# Reading the interface between a minibinder and an anti-sigma factor antagonist

The binder covers a mostly helical surface on an anti-sigma factor antagonist from Micromonosporaceae. Leucine, valine, isoleucine and methionine side chains make much of this surface oily. Serines, threonines and charged groups lie among them, and nearby loops add a tyrosine, an aspartate and a glycine.

Target sequence: MRVRVDRCDPDVPVIHVGGDLAYTTAAPLRTEIDQILGGGPAGLVLDFAELEFIDSTGLSVIVHAWREGQRAGIALRLHAVPRFLATILDMTGVTGLLARTATESDDLTESDRPAATA

Starting binder, 66 residues: SRTVRRMRAMFEKAQATRSAQDYRSFLDQAIIEMIKMLERGEEAAIRELKAMAQKGILEYLEVLAN

Predicted complex (target, then binder):
């Protein structure tokens, strides 16, 4: 599992997650998310272009990022979501949880346009 | 269905024990089973298991926070 942080926009850091995001590998990502959220950015992007596998612990990290972001007023967006991840997010209802963030406008992965790539 | 009943039992066990490991076991298996159900077109079973999974991920997160 690989984690790389891009701060080209310092108000909206991008975390690139590659490889397997799972029970044995999720802790470094959770730590990075917590550190970034603690800095008070305007938003956070999780980029999954290189993600190869996810389990329930990996899903819990995504939900954690969303929930802590909501508590801090920091918008979470998912970017470059592979089809297998989009399917799992939908089947587990995580997509529905993330939709609750915005009463109106929302940044759900599959409804995002490719033009939202950074 | 027999799969949904087994998954419900796993979910109820996790709820009773409040164990992170029991939630993880339930959720990991639920993902596997829903993929199989999708391949078989078992929409009603997917709907039932999805409801449990959505609630389960929130409860798992709560257990992990404690």
């Amino acid at each position: 599992m690989r984690v790389r942080v891009d701060r080209c926009d310092p108000d909206v850091p991008v975390i690139h997650v590659g490889g397997d995001l799972a029970y044995t590998t999720a802790a470094p990502l959770r730590t990075e998310i917590d550190q970034i959220l603690g800095g008070g950015p305007a938003g956070l992007v999780l980029d999954f272009a290189e993600l190869e596998f996810i389990d329930s612990t990996g899903l819990s990290v995504i939900v954690h990022a969303w929930r802590e972001g909501q508590r801090a007023g920091i918008a979470l967006r998912l970017h470059a979501v592979p089809r297998f991840l989009a399917t799992i997010l939908d089947m587990t209802g995580v997509t529905g949880l993330l939709a609750r963030t915005a009463t109106e406008s929302d940044d759900l992965t599959e409804s995002d346009r490719p033009a939202a790539t950074a | 269905s027999r799969t949904v009943r087994r998954m419900r039992a796993m979910f109820e066990k996790a709820q009773a024990t409040r164990s992170a490991q029991d939630y993880r076991s339930f959720l990991d298996q639920a993902i596997i089973e829903m993929i199989k159900m999708l391949e078989r077109g078992e929409e009603a079973a997917i709907r039932e298991l999805k409801a449990m999974a959505q609630k389960g991920i929130l409860e798992y997160l709560e257990v992990l926070a404690n």

All structures and binding outcomes here are computed predictions, with no laboratory measurement behind them.

Residues belong to the binder unless labelled as the target's. At the start, binder helix 2 presents Arg24, Leu27, Asp28, Ile31 and Met34 to the target, while helix 3 presents Lys50, Ala53, Gln54, Ile57, Leu58, Tyr60 and Leu61. Each mutant is made from, and compared with, the current lead, meaning the best design so far. Swaps carry forward only when a mutant takes the lead.

## Helix 2 and its neighbours on helix 3

Arg24Thr pushes predicted binding sharply downward. Arg24 lies against target Tyr23, whereas threonine only grazes target Ser56 and Thr57. The salt bridge from Lys50 to target Asp90 also goes, and some new packing elsewhere does not compensate. Arginine's long chain and flat, charged tip suit an aromatic ring, which threonine is probably too short to reach.

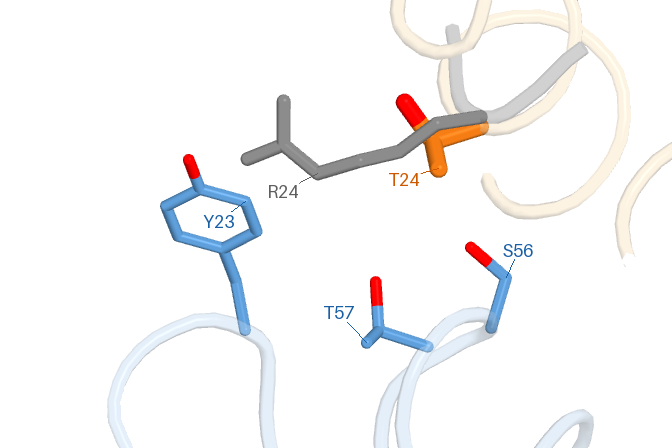
Arg24Thr beside target Tyr23, Ser56 and Thr57, with the old side chain gray, the new one orange and target residues blue. The close-ups each come from a single predicted structure, whose polar contacts are dashed; the text goes by what most predictions agree on, which may be fewer bonds.

If Arg24Ala and Ile57Val are applied together, binding is expected to go down. Ala24 makes a backbone hydrogen bond to target Ser56 but gives up target Tyr23. On helix 3, Ile57 rests on target Leu59 and Ser60, while the smaller valine meets target Thr92 instead. Both swaps trim an interface side chain, and their separate costs are unknown.

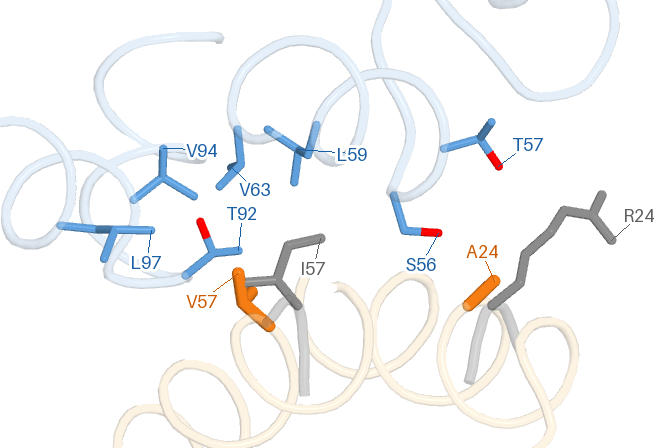
Arg24Ala and Ile57Val, with target residues including Ser56, Leu59 and Thr92.

Relative to the current lead, the mutant with Ile31Leu and Leu58Ala is predicted to bind far worse. In the lead, Ile31 sits against target Ile88 and Thr92, and Leu58 against target Leu97. The mutant cannot be placed reliably on the target, so its contacts are unknown. Disturbing nonpolar packing on both helices at once is a plausible cause.

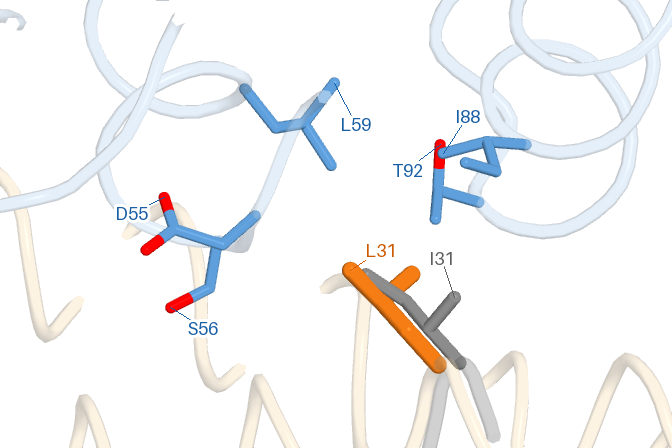
The Ile31Leu swap of this pair, near target Leu59, Ile88 and Thr92.

The Glu39Pro mutant engages the target more strongly in the model than the starting design does. Neither residue at this helix 2 position keeps a contact with the target. Elsewhere, Leu38 gains target Met91 and Leu61 gains target Ser60, while Lys50 loses its salt bridge to target Asp90. Proline restricts the backbone and may adjust how the helix sits, though the contacts offer no direct explanation. This mutant becomes the current lead.

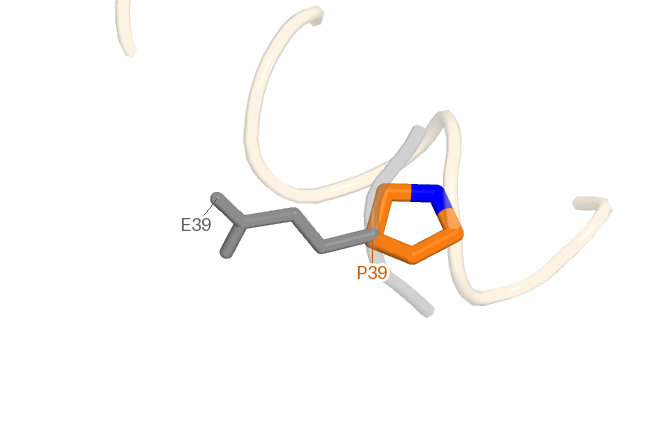
Glu39Pro, with no target residue near enough to be drawn.

Ile46Tyr drives computed binding steeply downward. Ile46, on helix 3, has no lasting contact with the target. Tyrosine reaches target Met91, and the Lys50 salt bridge returns, but Gln54 loses its hydrogen bonds to the backbone of target Thr92 and Gly93. In this background, making room for the ring may cost more than its packing earns.

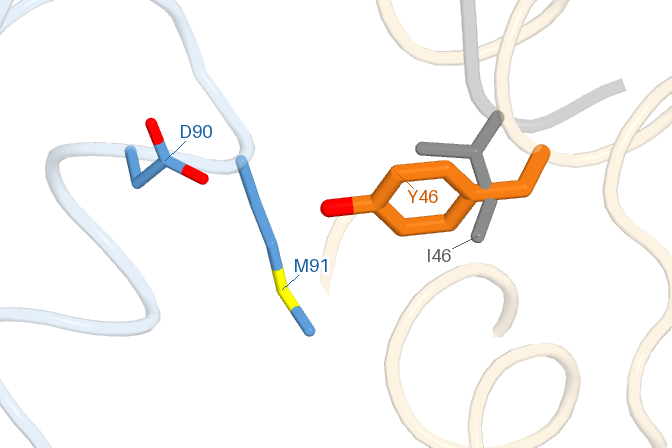
Ile46Tyr beside target Asp90 and Met91.

If Ile31Leu alone is applied to the current lead, predicted binding goes down. Leucine keeps target Ile88 but loses target Thr92, and a new salt bridge from Glu62 to target Arg67 does not make up the difference. Leucine and isoleucine are the same size and branch at different carbons, so this site appears sensitive to shape.

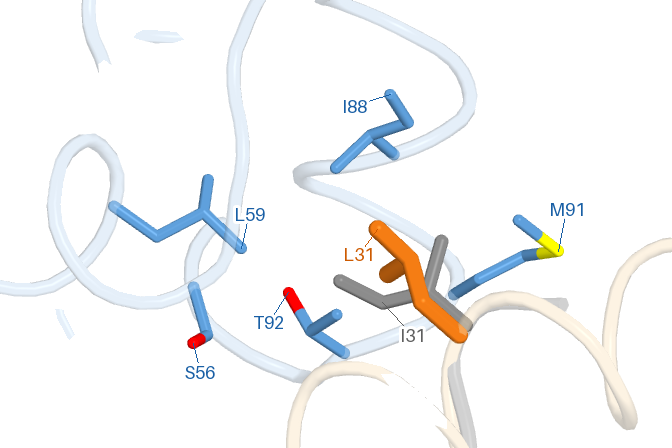
Ile31Leu among target Leu59, Ile88, Met91 and Thr92.

## Polar side chains near the target's loops

Compared with the current lead, Arg24Gln is expected to bind far worse. Glutamine only brushes target Tyr23, Ser56 and Thr57, where arginine packs against the tyrosine. A fairly long polar side chain therefore seems insufficient. As with threonine and alanine, the simplest reading is that the replacement cannot reproduce arginine's contact with the ring.

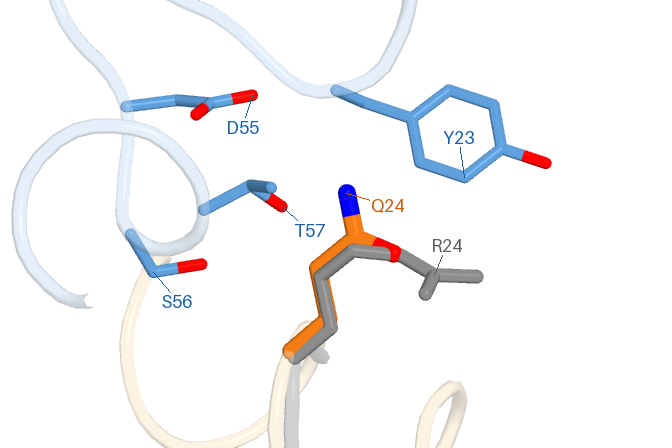
Arg24Gln near target Tyr23, Asp55, Ser56 and Thr57.

The mutant carrying Asp28Leu and Gln54Asn is modelled as engaging the target much less strongly than the lead. Asp28 normally hydrogen bonds to the side chain and backbone of target Ser56, and Gln54 to the backbone of target Thr92 and Gly93. The mutant has no dependable bound arrangement. Leucine's side chain cannot hydrogen bond and asparagine has less reach than glutamine, so either swap could contribute.

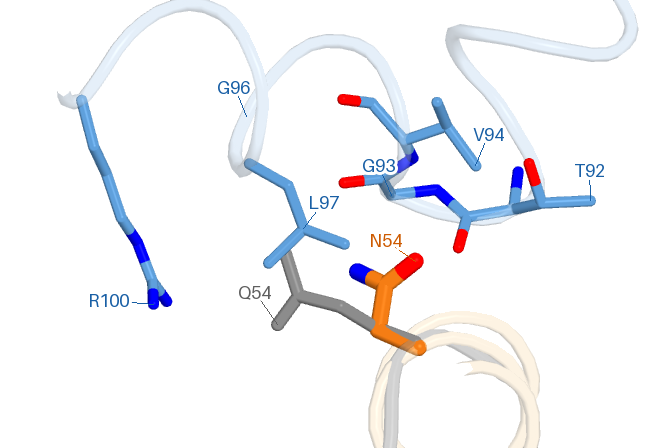
Gln54Asn, with the mutant laid onto the earlier design's pose, near target Thr92, Gly93 and Leu97.

Asp28Tyr sends predicted binding a long way down. Again the model cannot settle where the binder sits, and this time a single swap is responsible. Aspartate looks awkward so close to the like charge of target Asp55, yet its compact hydrogen bonding to target Ser56 probably outweighs the repulsion. A bulky ring is unlikely to match that geometry.

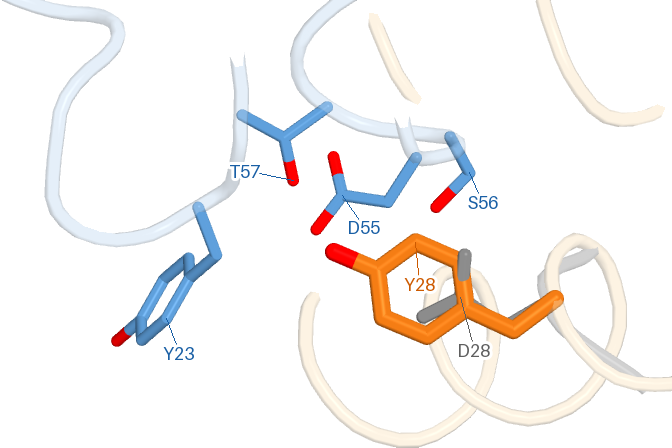
Asp28Tyr, with the mutant laid onto the earlier design's pose, beside target Tyr23, Asp55, Ser56 and Thr57.

If Gln54Arg is introduced, binding is predicted to fall. Arginine preserves the backbone-to-backbone hydrogen bond with target Thr92 and the packing against target Gly93 and Leu97. The hydrogen bond to the backbone of target Gly93 disappears, suggesting that glutamine's amide fits this stretch better than a longer, charged group.

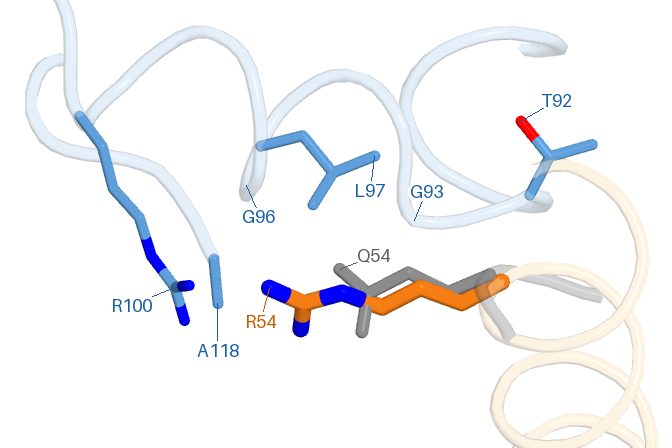
Gln54Arg with target residues including Thr92, Gly93, Leu97 and Arg100.

## Helix 3 and the adjoining end of helix 2

Relative to the current lead, Ile57Phe is predicted to bind better. Isoleucine touches target Leu59 and Val63, and phenylalanine keeps these while extending to target Val94 and Leu97. The larger ring seems to fill this hydrophobic patch more completely. Ile35 also gains target Ile88, and Lys50 trades its hydrogen bond with the backbone of target Asp90 for a salt bridge, while Gln54 loses its backbone bond to target Thr92. Phe57 joins Pro39 in the current lead.

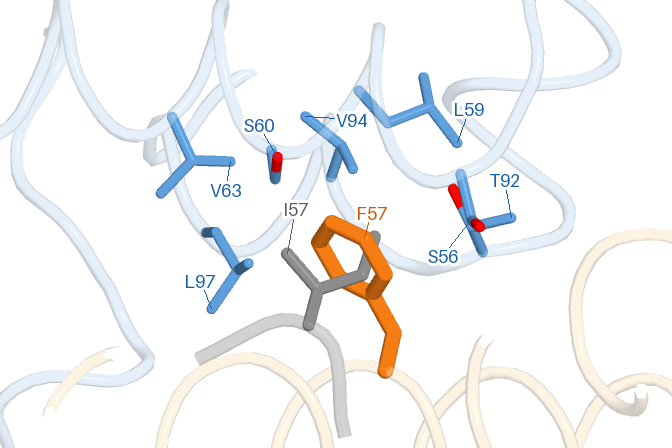
Ile57Phe among target Leu59, Val63, Val94 and Leu97.

With Leu38Pro and Gln54Asn, the modelled binder engages the target far less strongly than the lead. Position 38 loses its packing against target Met91, as does Ile35. Gln54, which in this lead hydrogen bonds to the backbone of target Asp90, gives way to an asparagine that bonds to the backbone of target Gly93. A proline directly before Pro39 may distort helix 2, but the effects of the swaps cannot be separated.

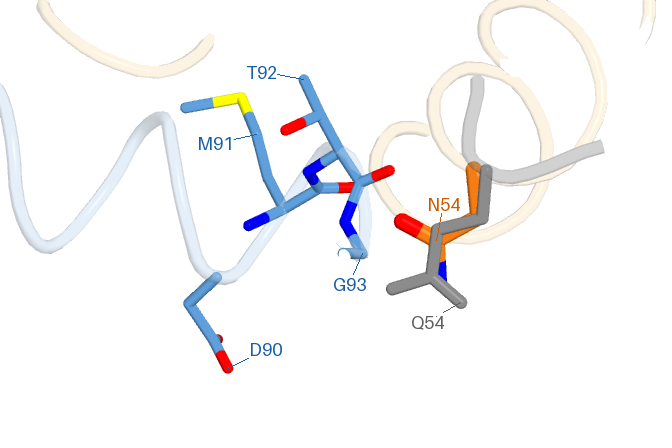
The Gln54Asn swap of this pair, beside target Asp90, Met91, Thr92 and Gly93.

Together, Gln54Arg and Tyr60Glu push expected binding far downward. The lead has Gln54 against target Thr92 and Gly93 and Tyr60 against target Ser56, while the mutant yields no trustworthy placement. Arg54 is already unfavorable in an earlier background, and exchanging an aromatic ring for a negative charge may add to the cost.

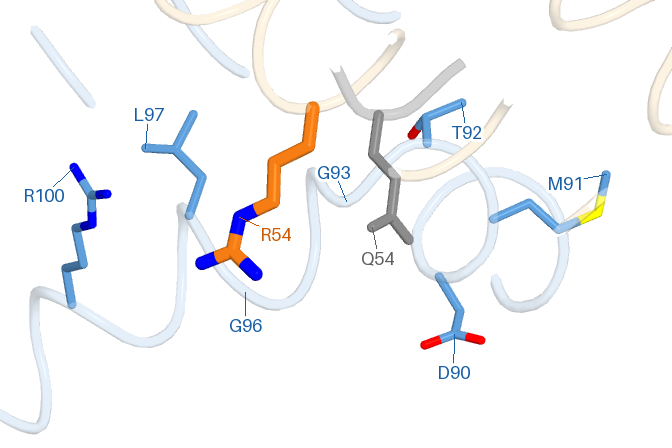
The Gln54Arg swap of this pair, near target Asp90, Thr92, Gly93 and Leu97.

If Leu58Met and Leu61Val are applied, computed binding goes down. Met58 keeps target Leu97 and adds target Trp66, while Val61 keeps target Ser60 and Val63 and adds target His64. Other contacts reshuffle, with Leu27 leaving target Ser56 and Ile35 leaving target Ile88. The local gains do not explain the decline, although methionine's flexibility or valine's weaker preference for helices could play a part.

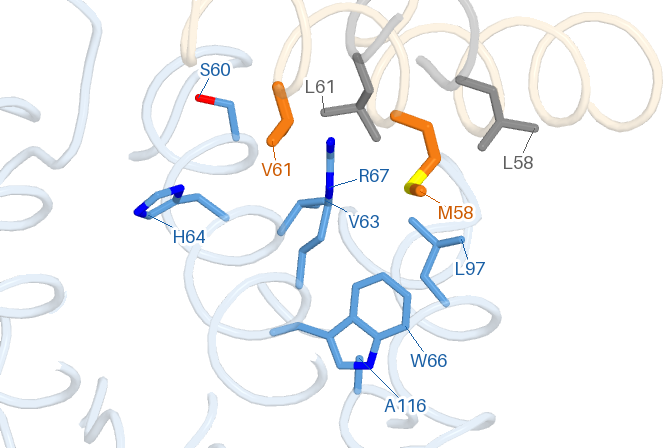
Leu58Met and Leu61Val with target Ser60, Val63, His64, Trp66 and Leu97.

Against the current lead, the mutant with Ile35Phe and Ile46Tyr is expected to bind better. Phe35 retains isoleucine's contacts with target Ile88 and Met91 and adds target Thr87. Tyr46 also reaches target Met91, while Leu38 lets go of it. Aromatic rings often pack well around methionine, which may be the advantage here. Both swaps enter the current lead.

The contrast with Ile46Tyr alone suggests that context matters. Phe35 may complement the tyrosine, or the Phe57 background, where Gln54 already bonds differently, may accommodate it better. No mutant isolates Ile35Phe, so the credit stays with the pair.

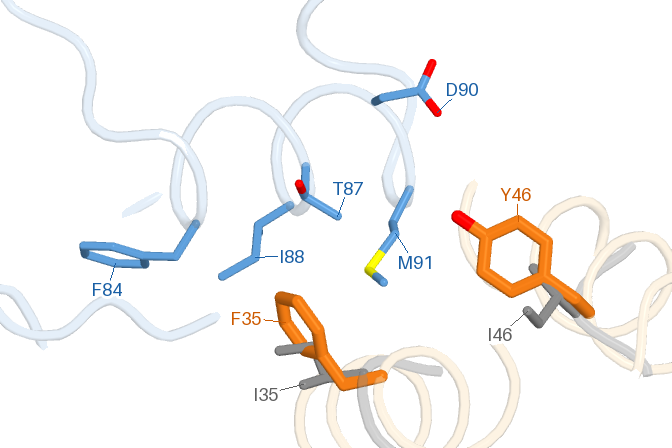
Ile35Phe and Ile46Tyr beside target Phe84, Thr87, Ile88, Asp90 and Met91.

## The middle of the binding face and the loop before helix 2

The Met34Phe and Ala53Lys mutant is predicted to engage the target much more weakly than the lead. Position 34 moves from target Met91 to target Phe84, and Lys53 loses alanine's faint contact with target Met91 and Thr92. The whole binder shifts, drawing Phe35 off target Thr87 and Met91 and pairing Glu43 with target Arg83. Added bulk at either position may prevent the original fit.

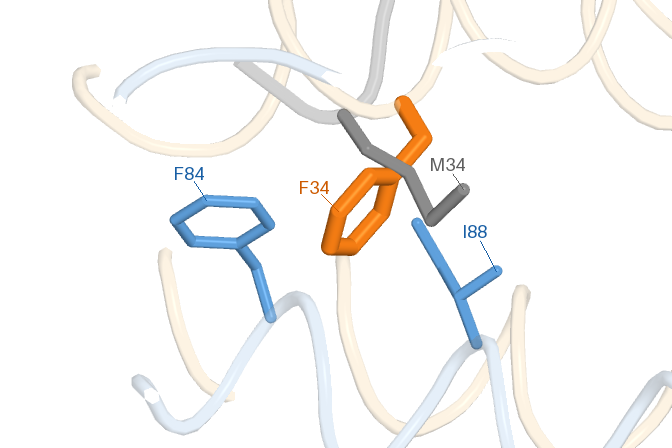
Met34Phe, with the old binder laid onto the new pose, near target Phe84 and Ile88.

Ile31Tyr pushes modelled binding sharply downward. Tyrosine keeps target Thr92 and reaches target Ser56 and Leu59, but abandons target Ile88. New hydrogen bonds from Gln54 and Tyr60 do not rescue it. Leucine and tyrosine each preserve only part of isoleucine's packing, which suggests that spanning target Ile88 and Thr92 is what matters.

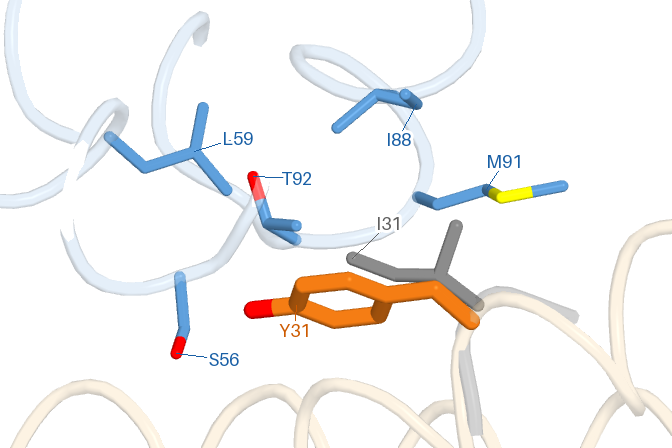
Ile31Tyr among target Ser56, Leu59, Ile88, Met91 and Thr92.

If Asp28Lys is applied, binding is expected to drop steeply. A positive charge near target Asp55 might seem attractive, but the model finds no convincing way to seat this mutant. As in the leucine and tyrosine mutants, the short carboxylate that accepts hydrogen bonds from target Ser56 is gone, and charge complementarity apparently cannot replace it.

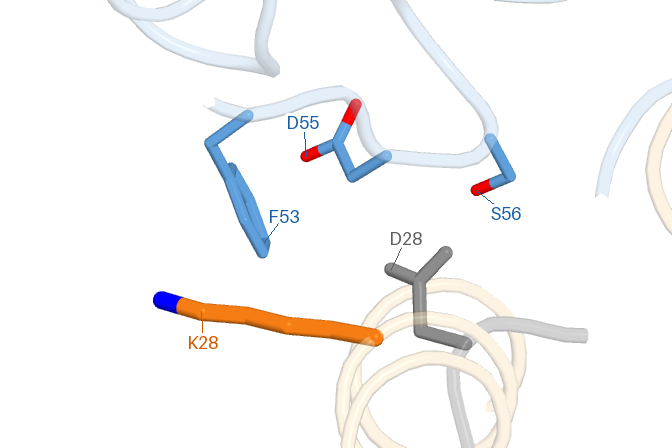
Asp28Lys beside target Phe53, Asp55 and Ser56.

Relative to the current lead, Arg18Gly is predicted to bind about the same. This loop position makes no sustained contact with the target as either arginine or glycine, which probably explains why such a large chemical change has so little effect. The lead keeps Arg18.

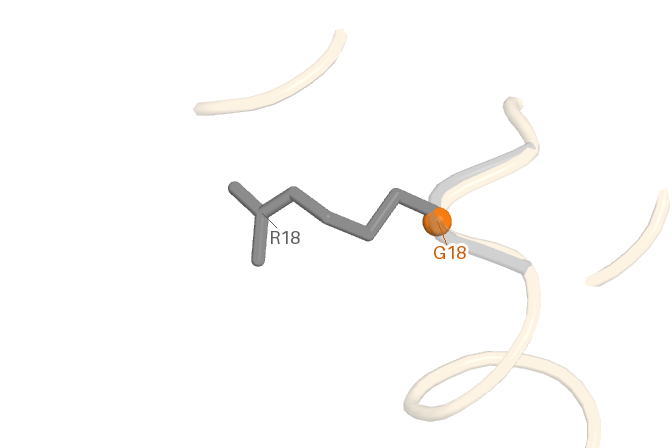
Arg18Gly, with no target residue within drawing range.

## The whole interface

The best design of the series carries Ile35Phe, Glu39Pro, Ile46Tyr and Ile57Phe. It is predicted to bind far better than the start, and its interface is modelled with confidence.

Final binder: SRTVRRMRAMFEKAQATRSAQDYRSFLDQAIIEMFKMLPRGEEAAYRELKAMAQKGFLEYLEVLAN

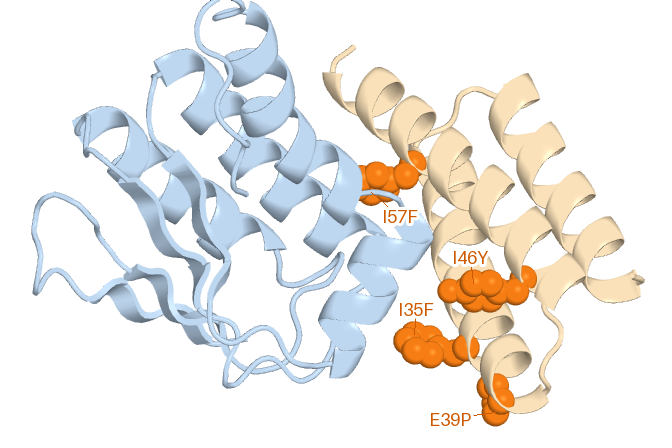
The whole final complex, with the target pale blue, the binder pale orange and side chains that differ from the start as orange spheres.

On helix 2, the predictions favor a long arginine at 24 against target Tyr23, a compact aspartate at 28 hydrogen bonding to target Ser56, and isoleucine at 31 spanning target Ile88 and Thr92. They also favor proline at 39, apparently for indirect reasons. Around target Met91 they prefer the aromatic pair Phe35 and Tyr46, alongside Met34 and a Lys50 that forms a salt bridge with target Asp90. Further along helix 3, they favor glutamine at 54 against the target's backbone and phenylalanine at 57 on target Leu59, Val63 and Val94, supported by Leu58, Tyr60 and Leu61.

The predictions argue against shortening Arg24, replacing Asp28 even to relieve its charge repulsion, reshaping Ile31 or putting arginine at 54. Proline at 38 and extra bulk at 34 and 53 also look risky, though that evidence comes only from paired swaps. Overall, they favor added aromatic packing on this target's hydrophobic patches, provided the close fits at binder positions 24, 28 and 31 are preserved.